Mutations in an antibody Fv modelled against a human FUBI-like protein

The starting design was a 236-residue antibody Fv directed at the human putative ubiquitin-like protein FUBI-like protein ENSP00000310146. All structures and binding effects here were computed, not measured.

Target: MRGRRRAWRGAWRGGGAADLSLLCPQVAYVRARELHTLEVTGLETVAQSKAHVASLEGLIPEDKVVLLAGSPLQNEATLGQCGVEALTTLEVVGRRLGVHNV

Starting design: VH: QVQLQQSGPRLVRPSQTLSLTCAISGDSIDSDLTYYSWIRQSPSRGLEWLGRTFYLDEWYNDYAVSVKSRITVNPDTSRNQFTLQLNSVTPEDTALYYCARTEEDFDSSEKDKDYWGQGTLVTVSS VL: QSALTQPASVSGSPGQSITISCTGTSSGKVILIFLSWYQQHPDKAPKVLLYEVSKRPSGVSSRFSGSKSGNTASLTISGLQAEDQADYHCSSTTSSNTWVFGGGTKLTVL

Computed backbone of the complex, before any changes:
Amino acid sequence: MRGRRRAWRGAWRGGGAADLSLLCPQVAYVRARELHTLEVTGLETVAQSKAHVASLEGLIPEDKVVLLAGSPLQNEATLGQCGVEALTTLEVVGRRLGVHNV
Amino acid sequence: QVQLQQSGPRLVRPSQTLSLTCAISGDSIDSDLTYYSWIRQSPSRGLEWLGRTFYLDEWYNDYAVSVKSRITVNPDTSRNQFTLQLNSVTPEDTALYYCARTEEDFDSSEKDKDYWGQGTLVTVSS
Amino acid sequence: QSALTQPASVSGSPGQSITISCTGTSSGKVILIFLSWYQQHPDKAPKVLLYEVSKRPSGVSSRFSGSKSGNTASLTISGLQAEDQADYHCSSTTSSNTWVFGGGTKLTVL
């Protein structure tokens, strides 16, 4: 019988199956130097997610770009608009200086 | 004004390596958010994307699963060109090969333009 | 299994509107927000008509429009003209950082 160890972890996580389900199915990953777990609702912007990971690694977010499947995402788009799904990996990579080609 | 010029052999024997070159004029190959791809076309498979190289803060590569074990795409900044190497070719690799350049600058509304080379028909036959 | 499915052919008369579909398969894991449409005339390289589903590059006629719904993208050509007779290809990225093309659609203008 293992119910008390399983029950302890499940019950502690959210007080409900819906909360646990949201955390599990809507986990995405962001790779910069290291891989980070990101809880996603789809309402976050690309810029918010980039800034969060940059702060964790001490990076400057303004000279980074977020890629999905090798293609750059617009900072103002939401993760939902970009089609980010559960278990999706985003990459935060450096970008050539001079991003202000205006 | 950007132009892509392809060169390379048109006949390759089975088991050899297919090597093609795409020279870029009118812009630098390491331009920001610019992707350089190889695509081939045959009557039986239509258009088939093979792989790409692109520069952000370093060079990156992505390859189609179907050829990943045999393909290499290399940039050459000193000659402003990029190459395709496809190892261990068979007659099924016979196709019209294109190189292409796509701009994906997310800071500009005019980006995602493409430029294509003239195409090289490569026959793999003994 | 093809990751993007297109009809093999469509036809229309001058002045009509036609629509070409491009559907991602459930196993293909295609990311439709990057979907592009290409026009290819005989003996020429493909030329981009639309990118990111509905965006038109400079110089492409507003007769070409794009949309998506569910797992299907659509190219609509209004006011069909003889020079629109060509092959049309859709393309997009996959979750494995690759690009794929649909099988292509031959448009005949009667």
């Amino acid at each position: 019988m293992r119910g008390r160890r399983r029950a302890w972890r499940g019950a502690w996580r959210g007080g409900g199956a819906a909360d646990l389900s949201l955390l599990c199915p809507q986990v995405a990953y962001v790779r910069a130097r290291e891989l980070h777990t990101l809880e996603v609702t789809g309402l976050e912007t690309v810029a918010q997610s980039k800034a969060h990971v940059a702060s964790l690694e001490g990076l400057i977010p303004e000279d980074k770009v977020v890629l999905l499947a090798g293609s750059p995402l617009q900072n103002e788009a939401t993760l939902g608009q970009c089609g980010v799904e559960a278990l999706t990996t985003l990459e935060v990579v450096g970008r050539r200086l001079g991003v202000h080609n205006v | 004004q950007v132009q892509l010029q392809q060169s390379g052999p048109r006949l390759v024997r089975p088991s050899q390596t297919l090597s093609l070159t795409c020279a870029i004029s009118g812009d630098s190959i390491d331009s920001d958010l610019t992707y350089y791809s190889w695509i081939r076309q045959s009557p039986s498979r239509g258009l088939e994307w093979l792989g790409r190289t692109f520069y952000l803060d370093e060079w990156y590569n992505d390859y189609a699963v179907s050829v990943k074990s045999r393909i290499t795409v290399n940039p050459d900044t000193s000659r402003n060109q990029f190459t395709l190497q496809l190892n261990s070719v068979t007659p099924e690799d016979t196709a019209l090969y294109y190189c292409a350049r796509t701009e994906e600058d997310f800071d500009s509304s005019e980006k995602d333009k493409d430029y294509w080379g003239q195409g090289t028909l490569v026959t793999v036959s003994s | 299994q093809s990751a993007l499915t297109q009809p093999a052919s469509v036809s229309g008369s001058p002045g009509q509107s036609i629509t070409i579909s491009c559907t991602g398969t459930s196993s293909g894991k295609v990311i439709l927000i990057f979907l592009s449409w290409y026009q290819q005339h005989p003996d020429k390289a493909p030329k981009v008509l639309l990118y990111e589903v509905s965006k038109r590059p400079s110089g492409v006629s507003s007769r070409f429009s794009g949309s998506k719904s569910g797992n299907t993208a659509s190219l609509t050509i209004s006011g069909l003209q003889a020079e629109d007779q060509a092959d049309y290809h859709c393309s997009s990225t996959t979750s494995s950082n690759t690009w794929v093309f649909g099988g292509g659609t031959k448009l005949t203008v009667l």

Numbering runs sequentially along each chain. Binder residues are marked VH or VL, and unmarked residues are the target's.

In the starting model, VH D30 and VH D32 formed salt bridges with target R96 and R95, respectively. VH Y55 lay against R96, VH L56 touched L67 and hydrogen-bonded to the R96 backbone, and VH D57 bonded to the G94 backbone. VH L33, VH Y35 and VH E104 gathered around P72, with VH F106 at Q74. VL covered L68, A69, S71 and L73 in the same target loop, along with the helical residue C82.

In silico, the affinity of the VH L56I/F106L mutant declined relative to the starting design. The original CDR-H2 leucine had rested on L67 and the CDR-H3 phenylalanine on Q74. Isoleucine branches closer to the backbone and may have fitted less well, but no reliable pose emerged, and the two mutations could not be separated.

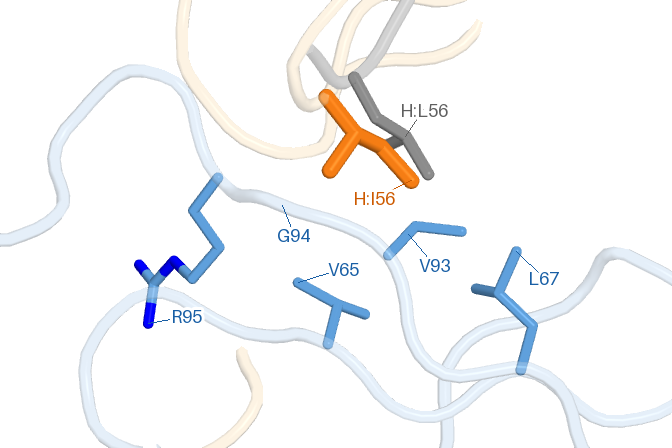
VH L56I near target L67, G94 and R95, with the old side chain gray, the new one orange and target residues blue. Dashes in these pictures mark polar contacts in a single prediction; the text counts only contacts that most of the models share.

The next change was VH D30Y/Y35K, and the predicted outcome was a decline in binding. In CDR-H1, it removed the acid paired with R96 and the tyrosine that covered P72 and bonded to the G70 backbone. The new contacts were uncertain, though a more positive loop would plausibly suit the target's arginines poorly.

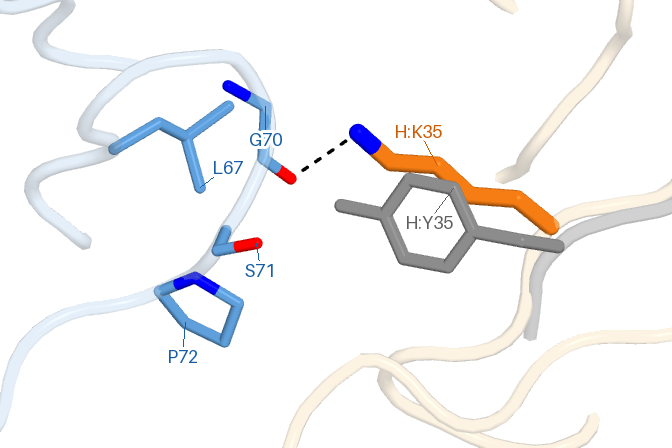
VH Y35K with target L67, G70, S71 and P72.

VH D32Q/VL T93V was flagged for a predicted loss of affinity. Glutamine lacks the charge with which VH D32 had paired with R95, and valine replaced a hydroxyl with a methyl where VL T93 had met A69. Either could have mattered, since the mutant could not be placed with confidence.

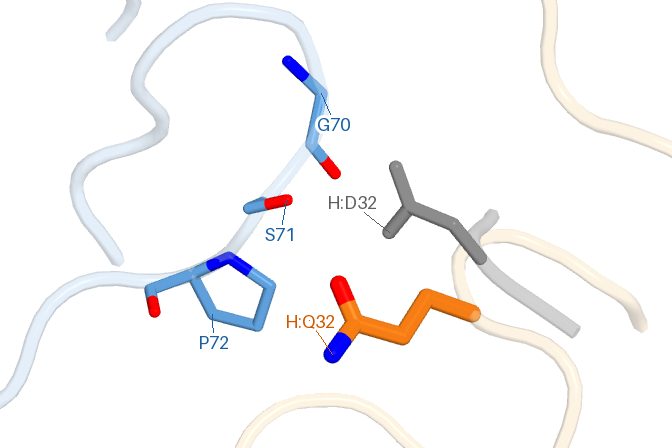
VH D32Q near target G70, S71 and P72, with the old binder laid onto the new pose.

Against the starting design, VL I33R/T93S was predicted to be weaker. VL I33 in CDR-L1 had made a nonpolar contact with C82, and VL T93 in CDR-L3 had touched A69. The first became long and charged and the second smaller, but no dependable pose showed how they settled.

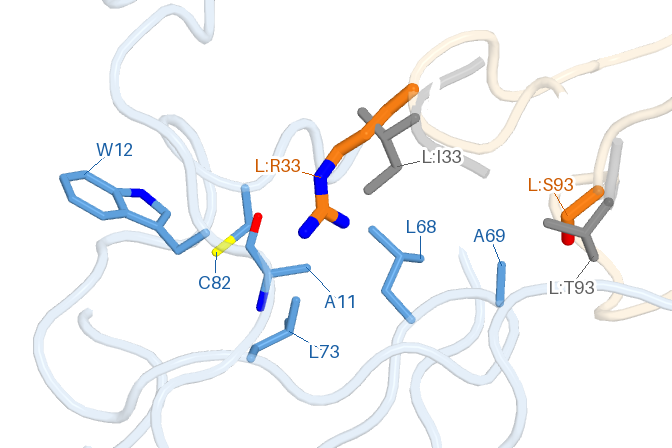
VL I33R/T93S near target L68, A69, L73 and C82, with the old binder overlaid on the new pose.

The modelled grip of VH T102I/E104H was about as tight as before, so the starting design stayed. VH T102 had no steady target contact, while VH E104 had leaned on P72. The mutant's placement was unresolved, but the result suggested that an acid was not essential beside this proline.

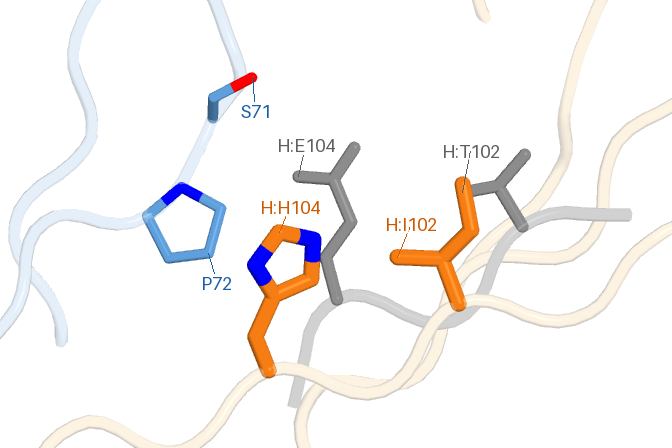
VH T102I/E104H with target S71 and P72.

For VH D57S with VL I33K/T93S, the model indicated probably impaired binding. The replaced residues had bonded to the G94 backbone, touched C82 and touched A69, respectively. With three sites altered and no trustworthy pose, the likely loss could not be traced to any one.

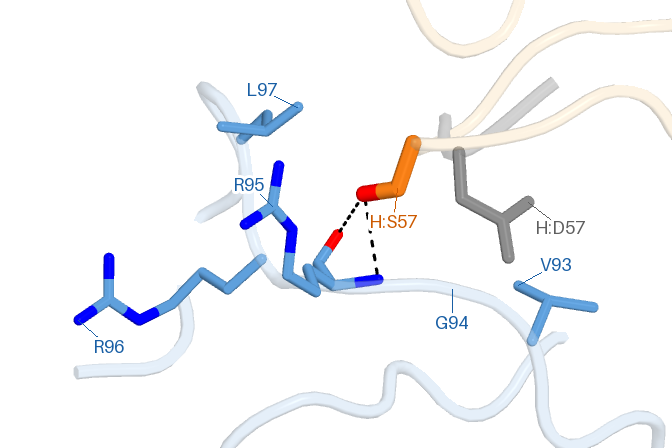
VH D57S beside target V93, G94, R95 and R96.

The computed affinity of VH D57S/F106L with VL T93S was on par with the starting design, which was retained. VH S57 lost the aspartate's hydrogen bond and only grazed G94, and VL S93 scarcely reached A69 and S71. Meanwhile, VH L106 traded Q74 for the nonpolar V65, VH L56 also reached V65, and hydrogen bonds appeared from VH D32 to R96 and from VH D105 to Q74. Gains and losses may have cancelled.

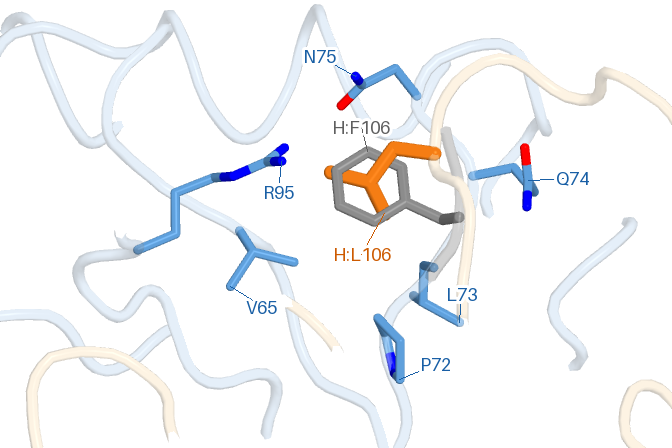
VH F106L among target V65, P72, Q74 and N75.

The binder was next changed by VH E104H/VL T93V, and predicted binding declined. The old side chains had touched P72 and A69, and the new ones could not be located reliably. The histidine had appeared in a neutral mutant, whereas the valine had now appeared in two weaker ones, which cast suspicion on valine without isolating it.

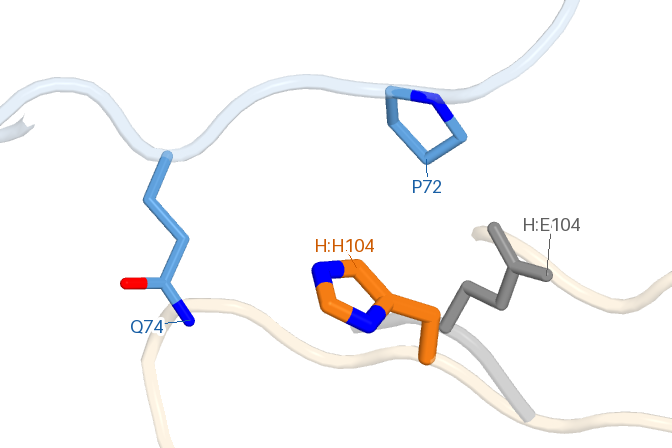
VH E104H near target P72 and Q74, with the old binder laid onto the new pose.

VH F106L/VL T93S was flagged for a predicted affinity gain and became the best design so far. VH L106 exchanged the phenylalanine's contact with Q74 for one with V65, a natural partner for leucine, and bonded backbone to backbone with N75. VL S93 only brushed A69 and S71. VH R52 bonded to G70, VH D105 bonded to Q74 and VH L56 reached V65, although VH L33 left P72. The same pair had been neutral alongside VH D57S, implying that this third mutation carried a cost in that setting.

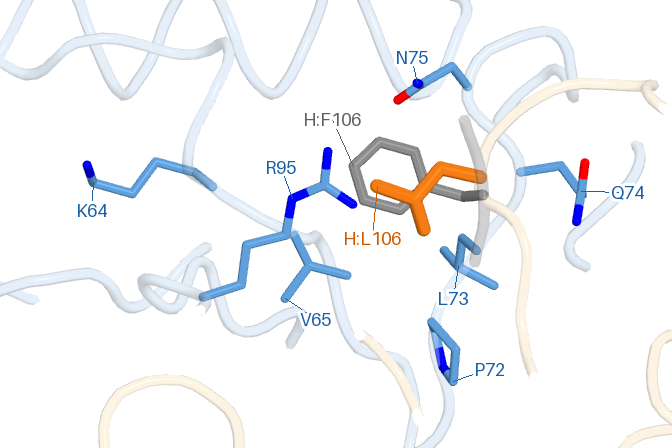
VH F106L near target V65, Q74 and N75, with the old binder overlaid on the new pose.

Compared with that double mutant, adding VH I29V/D57S and VL I31F gave slightly stronger predicted binding, and all three were carried forward. The larger VL F31 spanned L68 and A69, where isoleucine had touched only L68. VH S57 stayed against G94 without the former backbone hydrogen bond, and VH position 29 had no steady contact before or after. VL K29 gained a salt bridge to E85, VH L33 returned to P72 and VH L106 touched Q74, while the bonds from VH R52 to G70 and VH L106 to N75 lapsed. The added VL contacts may have outweighed a cost from the serine.

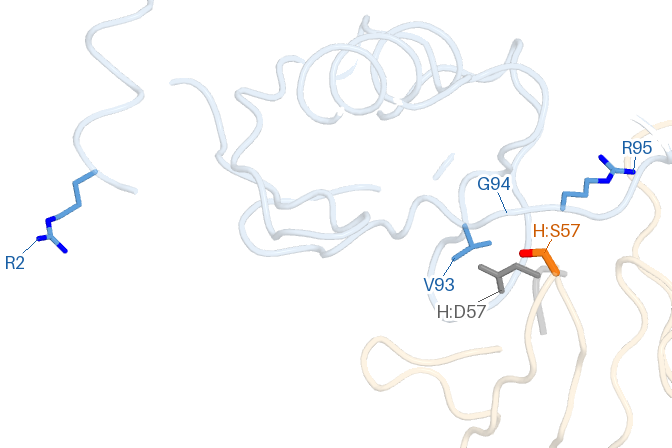
VH D57S with target R2, V93, G94 and R95.

The predicted grip of VH L33I/VL S93F was far looser than that of the best design so far. VH L33 had lain against both P72 and R95, and VL S93 had just skimmed A69. A bulky ring might have crowded the target loop, or isoleucine might have spoiled the leucine's fit, but no credible pose distinguished these explanations.

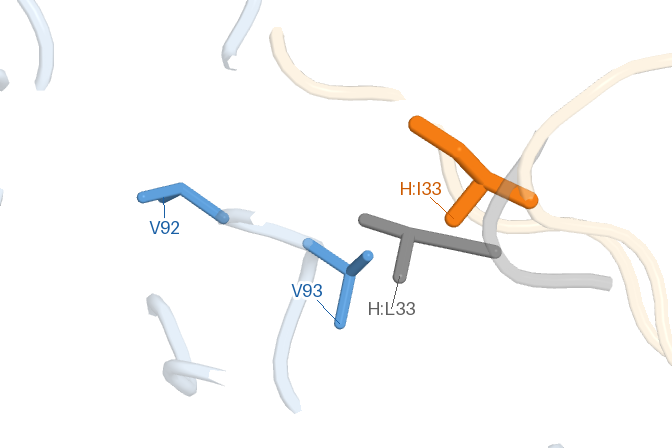
VH L33I near target V92 and V93, with the old binder laid onto the new pose.

For VH E104H/VL G28D, the model returned improved binding, making this the best design so far. Histidine rested on P72 as glutamate had, and VL position 28 made no steady contact in either form. The differences lay elsewhere: VH R52 bonded to S71, VH L56 bonded to the R96 backbone and VH D32 touched R96, while VH L106 left Q74. The loops may have settled differently, but the mutated residues' own contacts did not explain the gain.

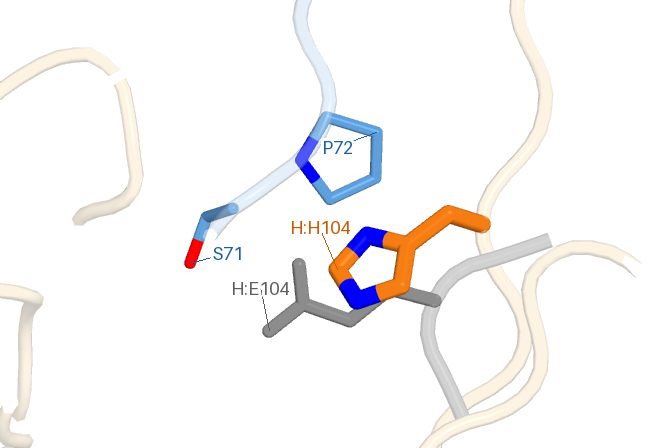
VH E104H beside target S71 and P72.

In silico, VH K113E/VL I33K roughly matched the best design so far in affinity, and it was not kept. VH position 113 remained without a steady contact. VL I33 had touched Q81 and C82, whereas lysine lay along L73 and C82 and hydrogen-bonded to Q74. VH D32 gained a bond to target H100, but VH R52 lost its bonds to A69 and S71 and VH L33 left R95, which suggested an even trade.

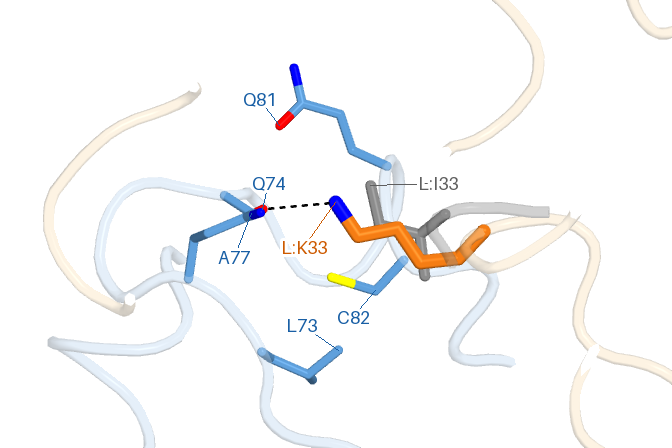
VL I33K among target L73, Q74, Q81 and C82.

The change VH L56Y/VL F34H brought a decline in predicted binding. Tyrosine spread over V65, V93, G94 and R95 but gave up the leucine's contact with L67 and its backbone bond to R96. Histidine kept L68 and S71 and bonded to the P72 backbone, but lost L73. VH D32 also lost its salt bridge to R95. New contacts, including VH F54 on L67, apparently did not compensate.

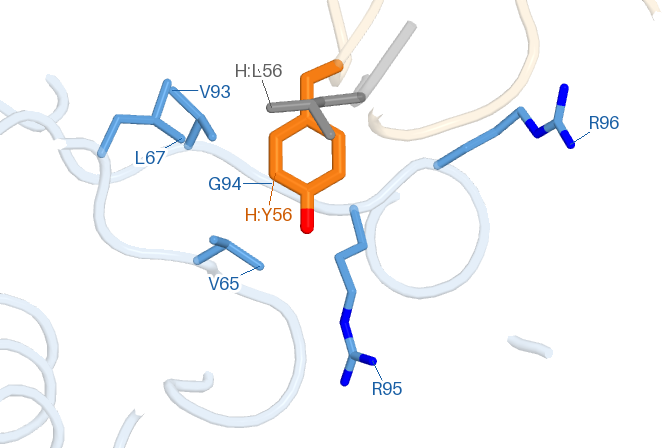
VH L56Y with target V65, L67, V93, G94, R95 and R96.

VH Y55F/S57D with VL I33R was flagged as leaving predicted affinity about unchanged, and it was set aside. Phenylalanine held the R96 contact without the tyrosine hydroxyl, aspartate restored hydrogen bonding to G94, and arginine kept C82 while exchanging Q81 for a bond to Q74. Losing the salt bridge from VH D30 to R96 and the bond from VH R52 to A69 may have offset these additions.

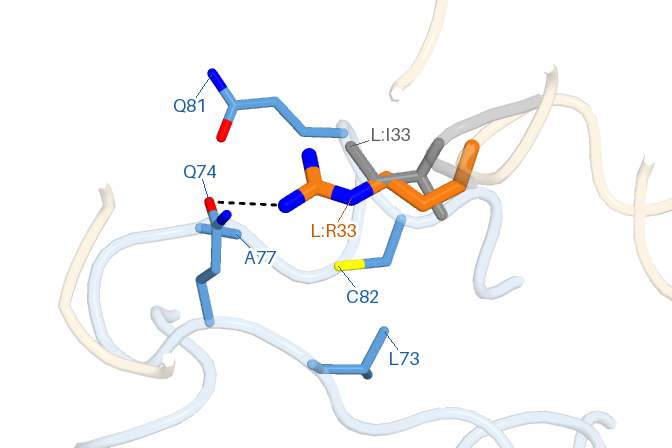
VL I33R among target L73, Q74, Q81 and C82.

Against the best design so far, VH S31E/Y55F with VL I33K was computed to be weaker. Glutamate turned a glancing contact with R96 into a salt bridge, VH F55 stayed on R96, and VL K33 kept C82 and bonded to Q74 while leaving Q81. VH E58 and VH Y60 also reached the target's N-terminus. However, VH D32 no longer packed against R96, VH L33 left V65 and VH R52 lost S71, and those contacts may have been worth more.

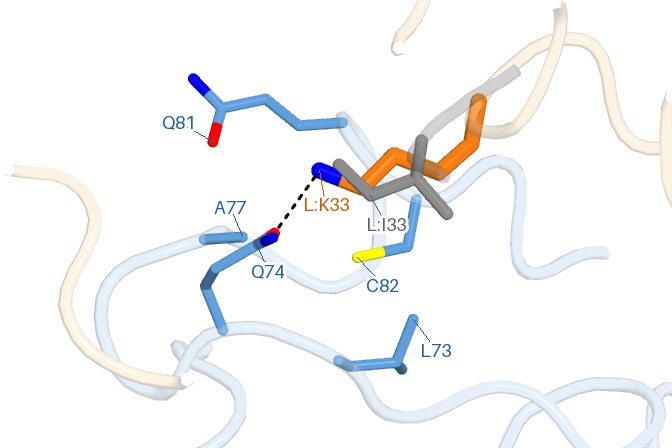
VL I33K beside target L73, Q74, A77, Q81 and C82.

The best design overall carried VH I29V/D57S/E104H/F106L and VL G28D/I31F/T93S. It was predicted to bind far better than the start, with moderate confidence in its modelled interface.

Final design: VH: QVQLQQSGPRLVRPSQTLSLTCAISGDSVDSDLTYYSWIRQSPSRGLEWLGRTFYLSEWYNDYAVSVKSRITVNPDTSRNQFTLQLNSVTPEDTALYYCARTEHDLDSSEKDKDYWGQGTLVTVSS VL: QSALTQPASVSGSPGQSITISCTGTSSDKVFLIFLSWYQQHPDKAPKVLLYEVSKRPSGVSSRFSGSKSGNTASLTISGLQAEDQADYHCSSSTSSNTWVFGGGTKLTVL

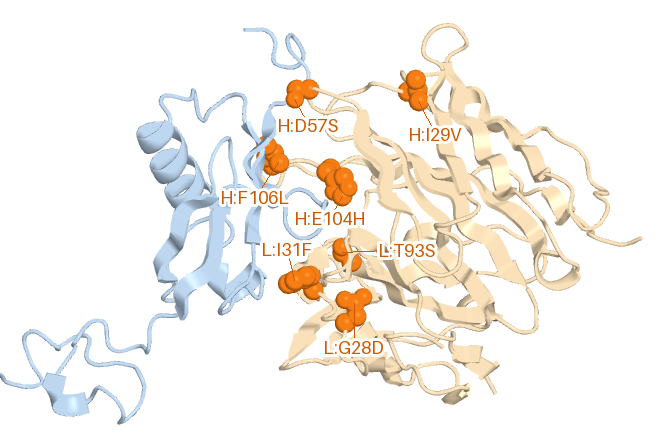
The final complex, with the target pale blue, the binder pale orange and side chains that differ from the start as orange spheres.

At target R95 and R96, the predictions favored acids at VH 30 and VH 32, an aromatic ring at VH 55, and a backbone hydrogen bond from VH 56. Leucines at VH 33, VH 56 and VH 106 covered the nonpolar V65 and L67. The target loop from L68 to N75 was best served by tyrosine at VH 35, hydrogen bonds from VH R52, histidine at VH 104, phenylalanines at VL 31 and VL 34, and a small serine at VL 93. VL K29 paired with E85, and isoleucine sufficed at VL 33, where no mutant carrying lysine or arginine improved.

The predictions disfavored mutants that removed the CDR-H1 acids, replaced the leucines at VH 33 or VH 56, or put valine or phenylalanine at VL 93. Because mutations came in groups, these preferences remained inferences. An extra hydrogen bond or salt bridge often brought no predicted benefit when established contacts were lost elsewhere.